# A nanobody against the transcription elongation factor GreA

A tryptophan on one helix of GreA, from Teredinibacter turnerae, marks a site where helical leucines lie beside arginines and a short acidic stretch. The binder that meets this mixed surface is a nanobody. All structures and binding effects described here are predictions, and nothing has been measured.

Target sequence: MTTRFDTWMTARWRRELEANLSSLPDTDAAELRTRLASATVVDNDDIMGGRVQFGSLVTVFSIDEEEEQSFQIVSSDESLSGRGLLDQRSPLAQALFGAREGEVVRVLLQNGSNCDYEVTHINVPV

Starting nanobody: QVQLVESGGGLVQAGGSLRLSCAASGSLFLFGNWGWYRQAPGKQRELVAAINRVESTGYADSVKGRFTLSRDNAKNTVYLQMNSLKPEDTAVYYCNVYFLGSYWGQGTQVTVSS

Computed backbone of the complex, before any changes:
């Protein structure tokens, strides 16, 4: 359940959370500040092409479903599956880390089935 | 600092219902991604249901149509309504919330007798 990236976040998500500080009760704001201070923040400028990493904008082709998907790999608290934000803790994200364009990764889903995905693009988010 | 208080487990006959609750301290968990996991003896902990900050839900195939996850943001509480319970649902159920870190409850036992 714990991943290498459990305290990582995008700079975008950090800014959104910081915007909420003034609307929070003092104890909640103090706790949020503490969590933000310990987080590893990834800016778009920190994201390198070549291999999938936290914050990568990735396009995959699902071989089994014969369809393409694009998403950015983000923290679980930022993730929204219908909005192109893939949870870094998901089986798909975990299988993608370190992959290059053209690689096929195999994902074992919780229901026991396997799905194969080809990494078609690794883009730097803007 | 973060505490999750689980309740609602127990013993129930097959076909029965239970409602699990998990309450968190503070309002920060409105931003969190909530989940219920379960672990049967000798098995790996598995995700049962999850709900995110915009109240979008997901369920394991084995529980779809029988379990419903909801949240009450005013009370910082998530609920897992479990209907049509089967002996296969017997497990310790754990509440989890993720917000810049993962936080777990201590677990609540659910036992479904035939």
């Amino acid at each position: 359940m714990t991943t290498r990236f459990d305290t990582w976040m995008t700079a975008r998500w950090r800014r959104e959370l910081e915007a909420n500080l003034s609307s929070l009760p003092d104890t909640d704001a103090a706790e949020l500040r503490t969590r933000l201070a310990s987080a590893t923040v990834v800016d778009n400028d920190d994201i390198m092409g070549g291999r999938v990493q936290f914050g990568s904008l990735v396009t995959v082709f699902s071989i089994d479903e014969e369809e393409e998907q694009s998403f950015q790999i983000v923290s679980s608290d930022e993730s929204l599956s219908g909005r192109g934000l893939l949870d870094q803790r998901s089986p798909l994200a975990q299988a993608l880390f370190g992959a290059r364009e053209g690689e096929v990764v195999r994902v074992l889903l919780q229901n026991g089935s396997n799905c194969d995905y080809e990494v078609t693009h690794i883009n730097v988010p803007v | 600092q973060v505490q999750l208080v689980e309740s609602g487990g127990g013993l129930v006959q097959a076909g029965g219902s239970l409602r699990l609750s998990c309450a968190a301290s503070g309002s920060l968990f409105l931003f969190g991604n909530w989940g219920w996991y379960r672990q049967a003896p000798g098995k790996q902990r598995e995700l049962v249901a999850a709900i995110n900050r915009v109240e979008s839900t997901g369920y394991a195939d084995s529980v779809k149509g029988r379990f419903t996850l909801s949240r009450d943001n005013a009370k910082n509480t998530v609920y897992l309504q479990m209907n049509s319970l089967k002996p296969e649902d017997t497990a310790v159920y754990y509440c989890n919330v993720y917000f810049l870190g993962s936080y777990w409850g201590q677990g609540t036992q659910v036992t479904v007798s035939s």

Residues are numbered sequentially along each chain, not by an antibody scheme. Swapped residues always belong to the nanobody, and the partners they touch belong to the target. At the start, CDR1 lies along the target's helices, CDR2 reaches Trp13 and Leu80, and CDR3 sits around Arg35 and Asp77. Each design is built from the current lead and compared with it.

## 1. Positions 26, 54 and 99

This design has isoleucine in place of Gly26, alanine in place of Val54 and tyrosine in place of Phe99. Gly26 grazes the target's Asp28, Val54 rests on Leu80, and Phe99 lies among Leu17, Leu32, Arg35 and Asp77.

The predicted effect is strongly negative, and no reliable pose emerges. A hydroxyl may be unwelcome among the target's leucines, though either other swap could be responsible.

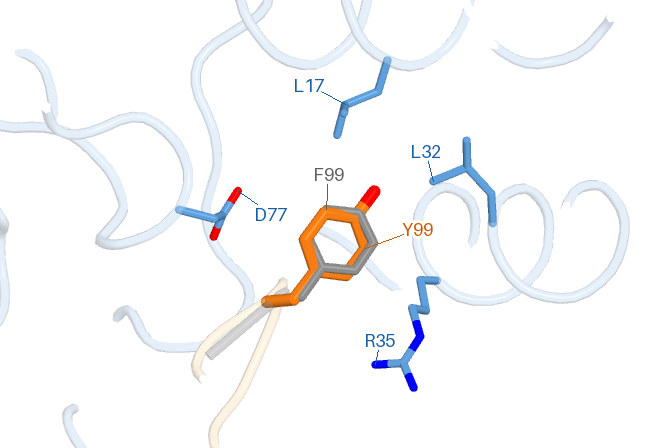
Tyrosine in place of Phe99, laid onto the earlier pose, with the old side chain gray, the new one orange and the target's Leu17, Leu32, Arg35 and Asp77 blue. Only one of the repeated predictions is pictured each time, with dashes for its possible hydrogen bonds; some don't hold up in repeat predictions, and the text doesn't count them.

## 2. Positions 26 and 98

Alanine goes in place of Gly26, near the target's Asp28, and lysine in place of Tyr98. The tyrosine hydrogen-bonds to the backbone of Asp6 and lies against Asp6, Ser76, Asp77 and Arg89.

The modelled interaction gets much weaker, with an uncertain placement. Lysine lacks the ring's broad surface and may bring positive charge too near the target's Arg89.

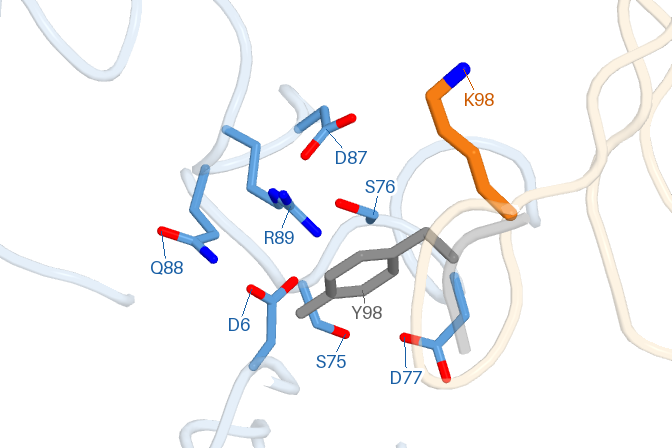
Lysine in place of Tyr98, with the target's Asp6, Ser76, Asp77 and Arg89.

## 3. Positions 33 and 102

The swaps are leucine in place of Asn33 and aspartate in place of Ser102. Asn33 only skims the target's Ser76, Ser79 and Asp87, while Ser102 brushes Arg89.

The predicted effect is positive, and this design becomes the current lead. Leu33 settles against Ser76, and Asp102 forms a salt bridge with Arg89. The nanobody's Leu100 also reaches Leu36, while Leu47 loses its backbone hydrogen bond to Gln110 and Tyr98 stops leaning on Asp6. Turning marginal contacts into packing and charge pairing probably explains the gain, though the two swaps cannot be credited separately.

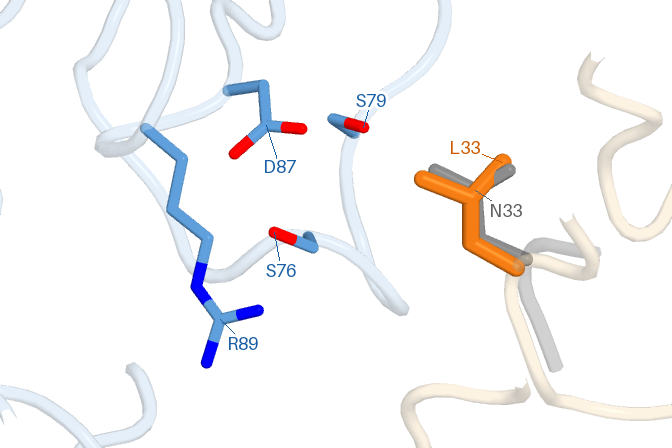
Leucine in place of Asn33, with the target's Ser76, Ser79, Asp87 and Arg89.

## 4. Positions 54, 98 and 101

Here lysine stands in place of Val54, threonine in place of Tyr98 and isoleucine in place of Gly101. Val54 touches the target's Leu80, Tyr98 spans Ser76, Asp77 and Arg89, and Gly101 just reaches Asp6.

The modelled interaction weakens sharply, leaving no dependable pose. Threonine is probably too short to cover the tyrosine's surface, and lysine puts a charge beside a leucine.

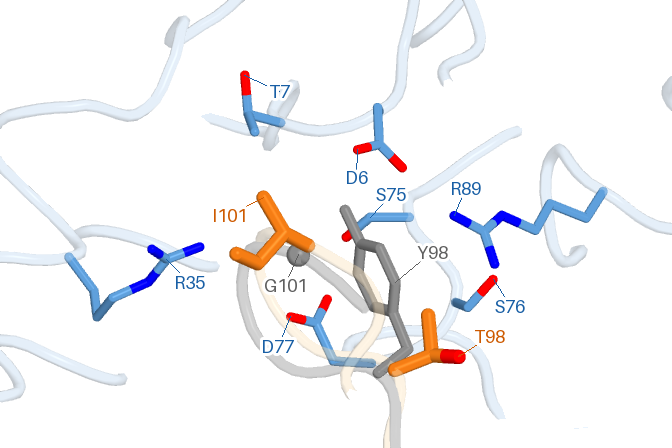
Threonine in place of Tyr98 and isoleucine in place of Gly101, laid onto the earlier pose near the target's Asp6, Arg35, Asp77 and Arg89.

## 5. Positions 33, 54 and 103

This design carries proline in place of Leu33, serine in place of Val54 and phenylalanine in place of Tyr103. The old residues lie against the target's Ser76, Leu80 and Arg35 respectively, and Tyr103 also hydrogen-bonds to that arginine.

A large negative effect is predicted, and the docking is uncertain. Each swap has a plausible cost: proline constrains the backbone, serine offers little nonpolar surface, and phenylalanine lacks the hydroxyl.

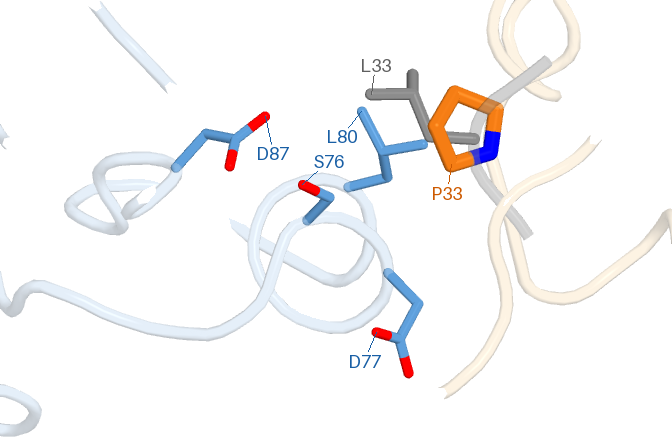
Proline in place of Leu33, with the target's Ser76, Asp77, Leu80 and Asp87.

## 6. Positions 99 and 100

CDR3 takes leucine in place of Phe99 and isoleucine in place of Leu100. Phe99 contacts the target's Leu17, Leu32 and Asp77. Leu100 nestles against Met9, Arg35 and Leu36, and its backbone hydrogen-bonds to Asp77.

The modelled interaction gets far weaker. Leu99 now touches Leu32 and Arg35, while Ile100 meets Thr7, Arg35, Leu36 and Ala39, giving up Met9 and the bond to Asp77. The nanobody's Phe31 leaves Leu17, and Arg53 loses Trp13 and the Asp77 backbone while pairing with Glu16. Leu33 picks up Asp77 and Leu80. The whole binder seems to shift, perhaps because isoleucine branches closer to the backbone than leucine does.

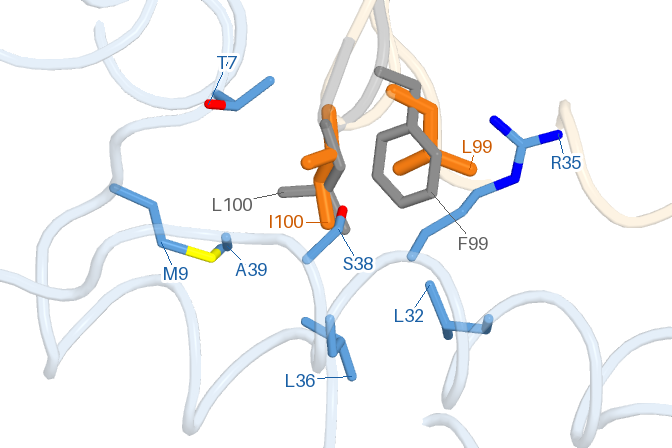
Leucine in place of Phe99 and isoleucine in place of Leu100, with the target's Met9, Leu32, Arg35, Leu36 and Ala39.

## 7. Positions 31, 33 and 54

The swaps are leucine in place of Phe31, threonine in place of Leu33 and leucine in place of Val54. Phe31 covers the target's Leu17, Asn20 and Leu24, Leu33 meets Ser76, and Val54 meets Leu80.

The predicted effect is heavily negative, with no trustworthy pose. Two of the swaps keep a nonpolar side chain, so shape may matter here as well as hydrophobicity.

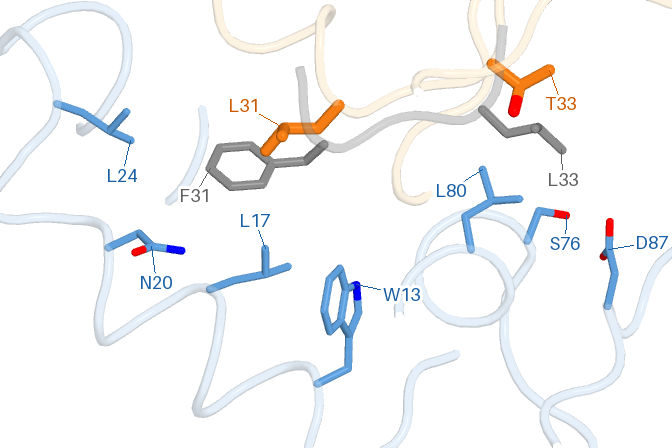
Leucine in place of Phe31 and threonine in place of Leu33, with the target's Leu17, Asn20, Leu24 and Ser76.

## 8. Positions 31 and 100

Leucine in place of Phe31 is paired with isoleucine in place of Leu100. The old residues face the target's Leu17, Asn20 and Leu24, and its Met9, Arg35 and Leu36, respectively.

The modelled interaction becomes much weaker, and the complex is poorly defined. Both swaps look conservative, but reshaping two nonpolar contacts together may loosen the fit.

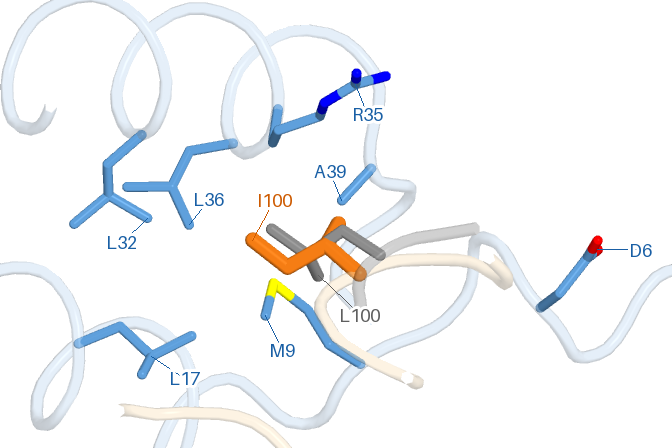
Isoleucine in place of Leu100, with the target's Met9, Leu17, Arg35 and Leu36.

## 9. Positions 98 and 100

Threonine comes in place of Tyr98 and isoleucine in place of Leu100. Both old residues touch the target's Asp77, with the tyrosine also reaching Arg89 and the leucine Met9.

Again the predicted effect is strongly negative, without a settled pose. Both new side chains branch at the beta carbon, which may disfavor the conformation CDR3 uses here.

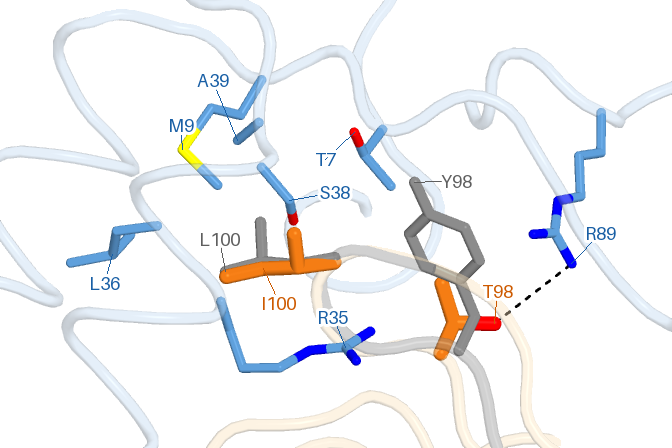
Threonine in place of Tyr98 and isoleucine in place of Leu100, with the target's Met9, Arg35, Leu36 and Arg89.

## 10. Positions 33, 53 and 100

This design has valine in place of Leu33, glutamine in place of Arg53 and tyrosine in place of Leu100. The leucines sit at the target's Ser76 and Met9. Arg53 lies against Trp13, Glu78 and Leu80 and hydrogen-bonds to the backbone of Asp77 and Glu78.

The modelled interaction gets far weaker, and no convincing pose appears. Glutamine lacks arginine's reach and charge, and tyrosine may fit the leucine's niche poorly.

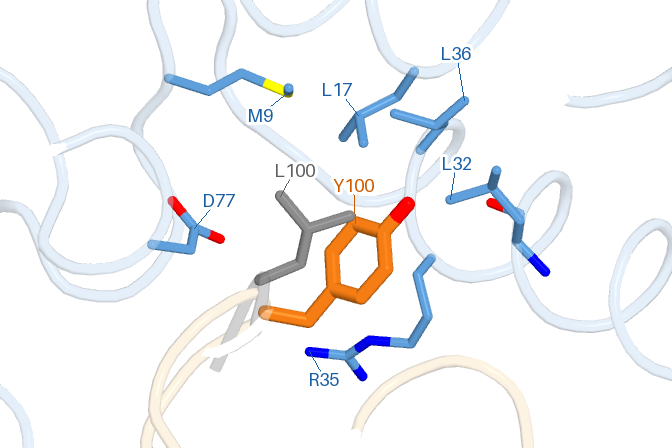
Tyrosine in place of Leu100, laid onto the earlier pose among the target's Met9, Arg35, Leu36 and Asp77.

## 11. Positions 31 and 98

Glutamate is tried in place of Phe31, which covers the target's Leu17 and Leu24, and histidine in place of Tyr98, which bonds to the Asp6 backbone.

The predicted effect is large and negative, and the placement is doubtful. A carboxylate is probably costly against leucines, and histidine may fall short of Asp6.

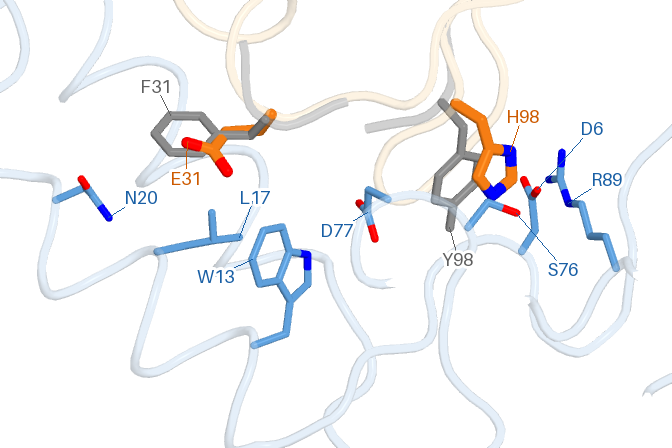
Glutamate in place of Phe31 and histidine in place of Tyr98, laid onto the earlier pose with the target's Asp6, Leu17, Asn20 and Arg89.

## 12. Positions 100 and 103

The swaps are valine in place of Leu100 and lysine in place of Tyr103. Both old residues press on the target's Arg35, and the tyrosine hydrogen-bonds to it.

The modelled interaction weakens greatly and has no clear geometry. Valine may not reach the target's Met9, while lysine would set like charges side by side at Arg35.

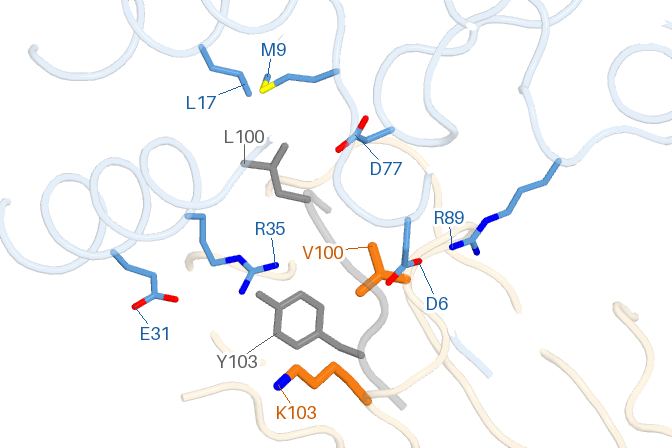
Valine in place of Leu100 and lysine in place of Tyr103, laid onto the earlier pose with the target's Met9, Glu31 and Arg35.

## 13. Positions 32, 33 and 103

Here leucine stands in place of Gly32, phenylalanine in place of Leu33 and tryptophan in place of Tyr103. Gly32 grazes the target's Asp77, Leu33 rests on Ser76, and Tyr103 engages Arg35.

The predicted effect is sharply negative, with no firm pose. All three side chains grow, so crowding is a reasonable guess, especially where glycine sits close to the target.

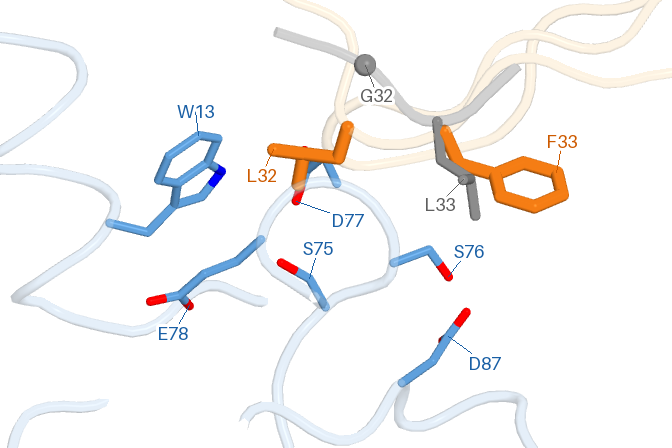
Leucine in place of Gly32 and phenylalanine in place of Leu33, laid onto the earlier pose with the target's Trp13, Ser76 and Asp77.

## 14. Positions 98 and 102

Tryptophan goes in place of Tyr98 and serine in place of Asp102. Both old residues meet the target's Arg89, one by packing and the other by a salt bridge.

The modelled interaction is much weaker and its pose unreliable. Serine cannot supply the charge pair, and tryptophan may not suit the tyrosine's slot.

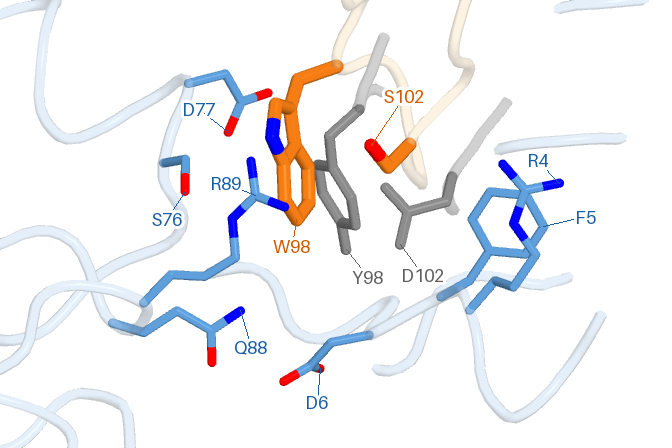
Tryptophan in place of Tyr98 and serine in place of Asp102, with the target's Asp6, Ser76, Asp77 and Arg89.

## 15. Positions 31 and 53

This design carries tyrosine in place of Phe31, beside the target's Leu17, Asn20 and Leu24, and isoleucine in place of Arg53, which links Trp13 to the acidic stretch.

A strongly negative effect is predicted, and the binding mode is unclear. Isoleucine cannot make arginine's side-chain hydrogen bonds, and the added hydroxyl may disturb packing.

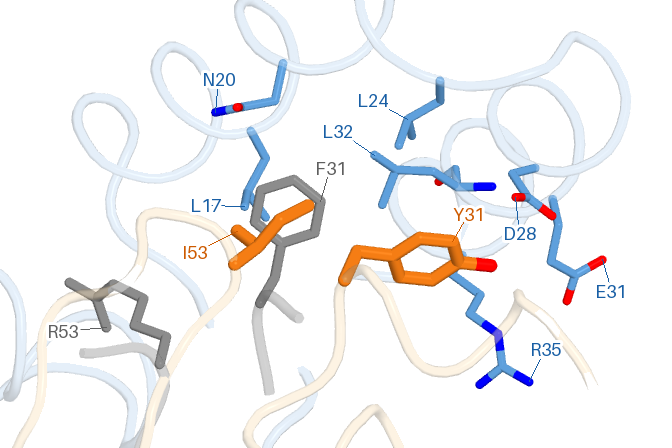
Tyrosine in place of Phe31 and isoleucine in place of Arg53, with the target's Leu17, Asn20, Leu24 and Leu32.

## 16. Positions 31, 33 and 98

The swaps are leucine in place of Phe31, valine in place of Leu33 and tryptophan in place of Tyr98. Phe31 lies on the target's Leu17, and the other two share Ser76.

The modelled interaction gets far weaker. With no secure pose, the contacts cannot explain why, although each swap has already appeared in a much weaker design.

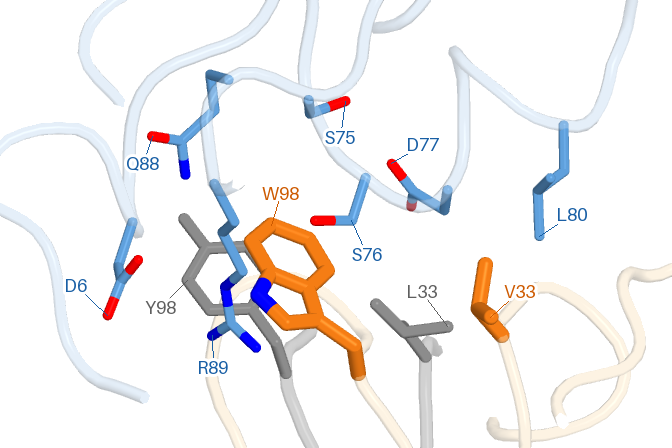
Valine in place of Leu33 and tryptophan in place of Tyr98, with the target's Asp6, Ser76, Asp77 and Arg89.

## 17. Positions 98 and 103

Alanine comes in place of Tyr98 and lysine in place of Tyr103. These rings lie against the target's Arg89 and Arg35 respectively.

The predicted effect is severely negative, and the docking is unresolved. Losing both rings probably removes flat surfaces that suit arginine, along with their hydrogen-bonding hydroxyls.

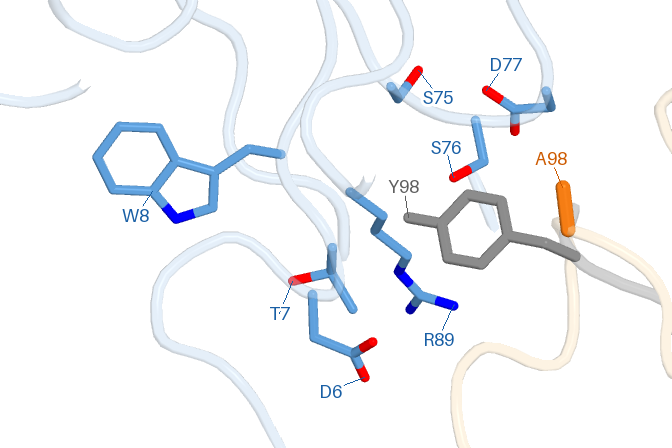
Alanine in place of Tyr98, laid onto the earlier pose with the target's Asp6, Ser76, Asp77 and Arg89.

## 18. Positions 30, 99 and 101

This design has arginine in place of Leu30, leucine in place of Phe99 and isoleucine in place of Gly101. Leu30 has no lasting partner, Phe99 touches the target's Leu17, Leu32 and Asp77, and Gly101 skims Asp6.

The modelled interaction gets stronger, making this the current lead. Leu99 keeps Leu17 and Asp77, Ile101 lies against Arg35, and Arg30 only brushes Asn20. The nanobody's Leu100 adds packing and a backbone hydrogen bond with Thr7, and Tyr103 gains a hydrogen bond to Glu31.

CDR3 appears better seated, though no single swap can claim the gain. Leu99 and Ile101 each appeared in a much weaker design, which suggests that their effect depends on the accompanying swaps.

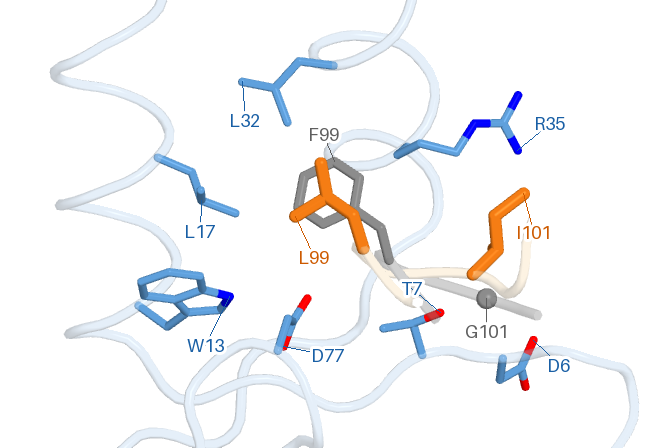
Leucine in place of Phe99 and isoleucine in place of Gly101, with the target's Thr7, Leu17, Leu32, Arg35 and Asp77.

## 19. Positions 28 and 31

CDR1 takes methionine in place of Leu28 and threonine in place of Phe31. Leu28 rests on the target's Asp28, Glu31 and Leu32, and Phe31 on Leu17 and Asn20.

The predicted effect is strongly negative, with no credible pose. A more flexible chain and a small polar one probably grip the helices less well.

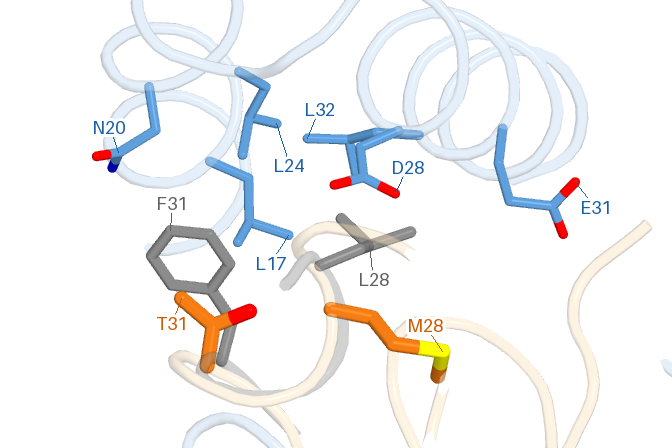
Methionine in place of Leu28 and threonine in place of Phe31, laid onto the earlier pose with the target's Leu17, Asn20, Asp28, Glu31 and Leu32.

## The resulting nanobody

Design 18 is the best overall, carrying Arg30, Leu33, Leu99, Ile101 and Asp102. Its modelled interaction is far stronger than that of the starting nanobody, and its interface is predicted with confidence.

Final sequence: QVQLVESGGGLVQAGGSLRLSCAASGSLFRFGLWGWYRQAPGKQRELVAAINRVESTGYADSVKGRFTLSRDNAKNTVYLQMNSLKPEDTAVYYCNVYLLIDYWGQGTQVTVSS

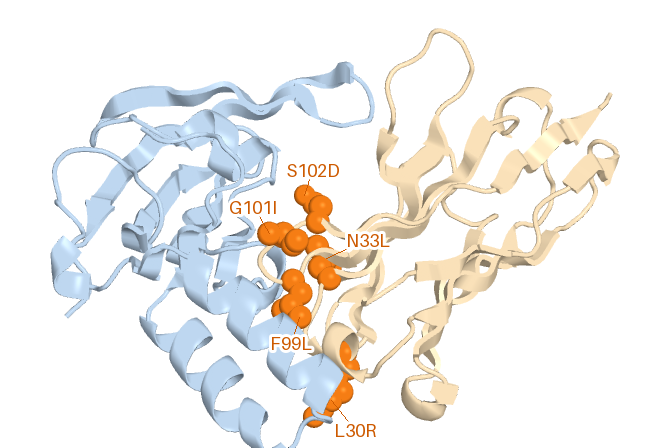
The whole final complex, with the target pale blue, the nanobody pale orange and the side chains that differ from the start as orange spheres.

## What the predictions favor

The predictions favor a nonpolar center in CDR3. The nanobody's Leu100 fits among the target's Thr7, Met9, Leu17, Arg35 and Leu36, with backbone hydrogen bonds to Thr7 and Asp77. It is flanked by Leu99 against Leu17 and Ile101 against Arg35. Around this center, Tyr98 and Asp102 meet the target's Arg89 with a ring and a negative charge, and Tyr103 hydrogen-bonds to Glu31.

In CDR1, the favored pattern is Ser27 bonding to the target's Asp28, Leu28 and Phe31 packing on the helices, and Leu33 against Ser76. In CDR2, it is a long, positive Arg53 between the target's Trp13 and the backbone of Asp77 and Glu78, with a small nonpolar Val54 on Leu80.

The predictions disfavor replacing Phe31, Arg53, Val54, Tyr98, Leu100 or Tyr103, even with close relatives, and disfavor lysine beside the target's arginines. Those swaps always came in combination, so each position's share of the loss is uncertain. Both predicted gains include swaps at lightly engaged positions and leave these anchors in place.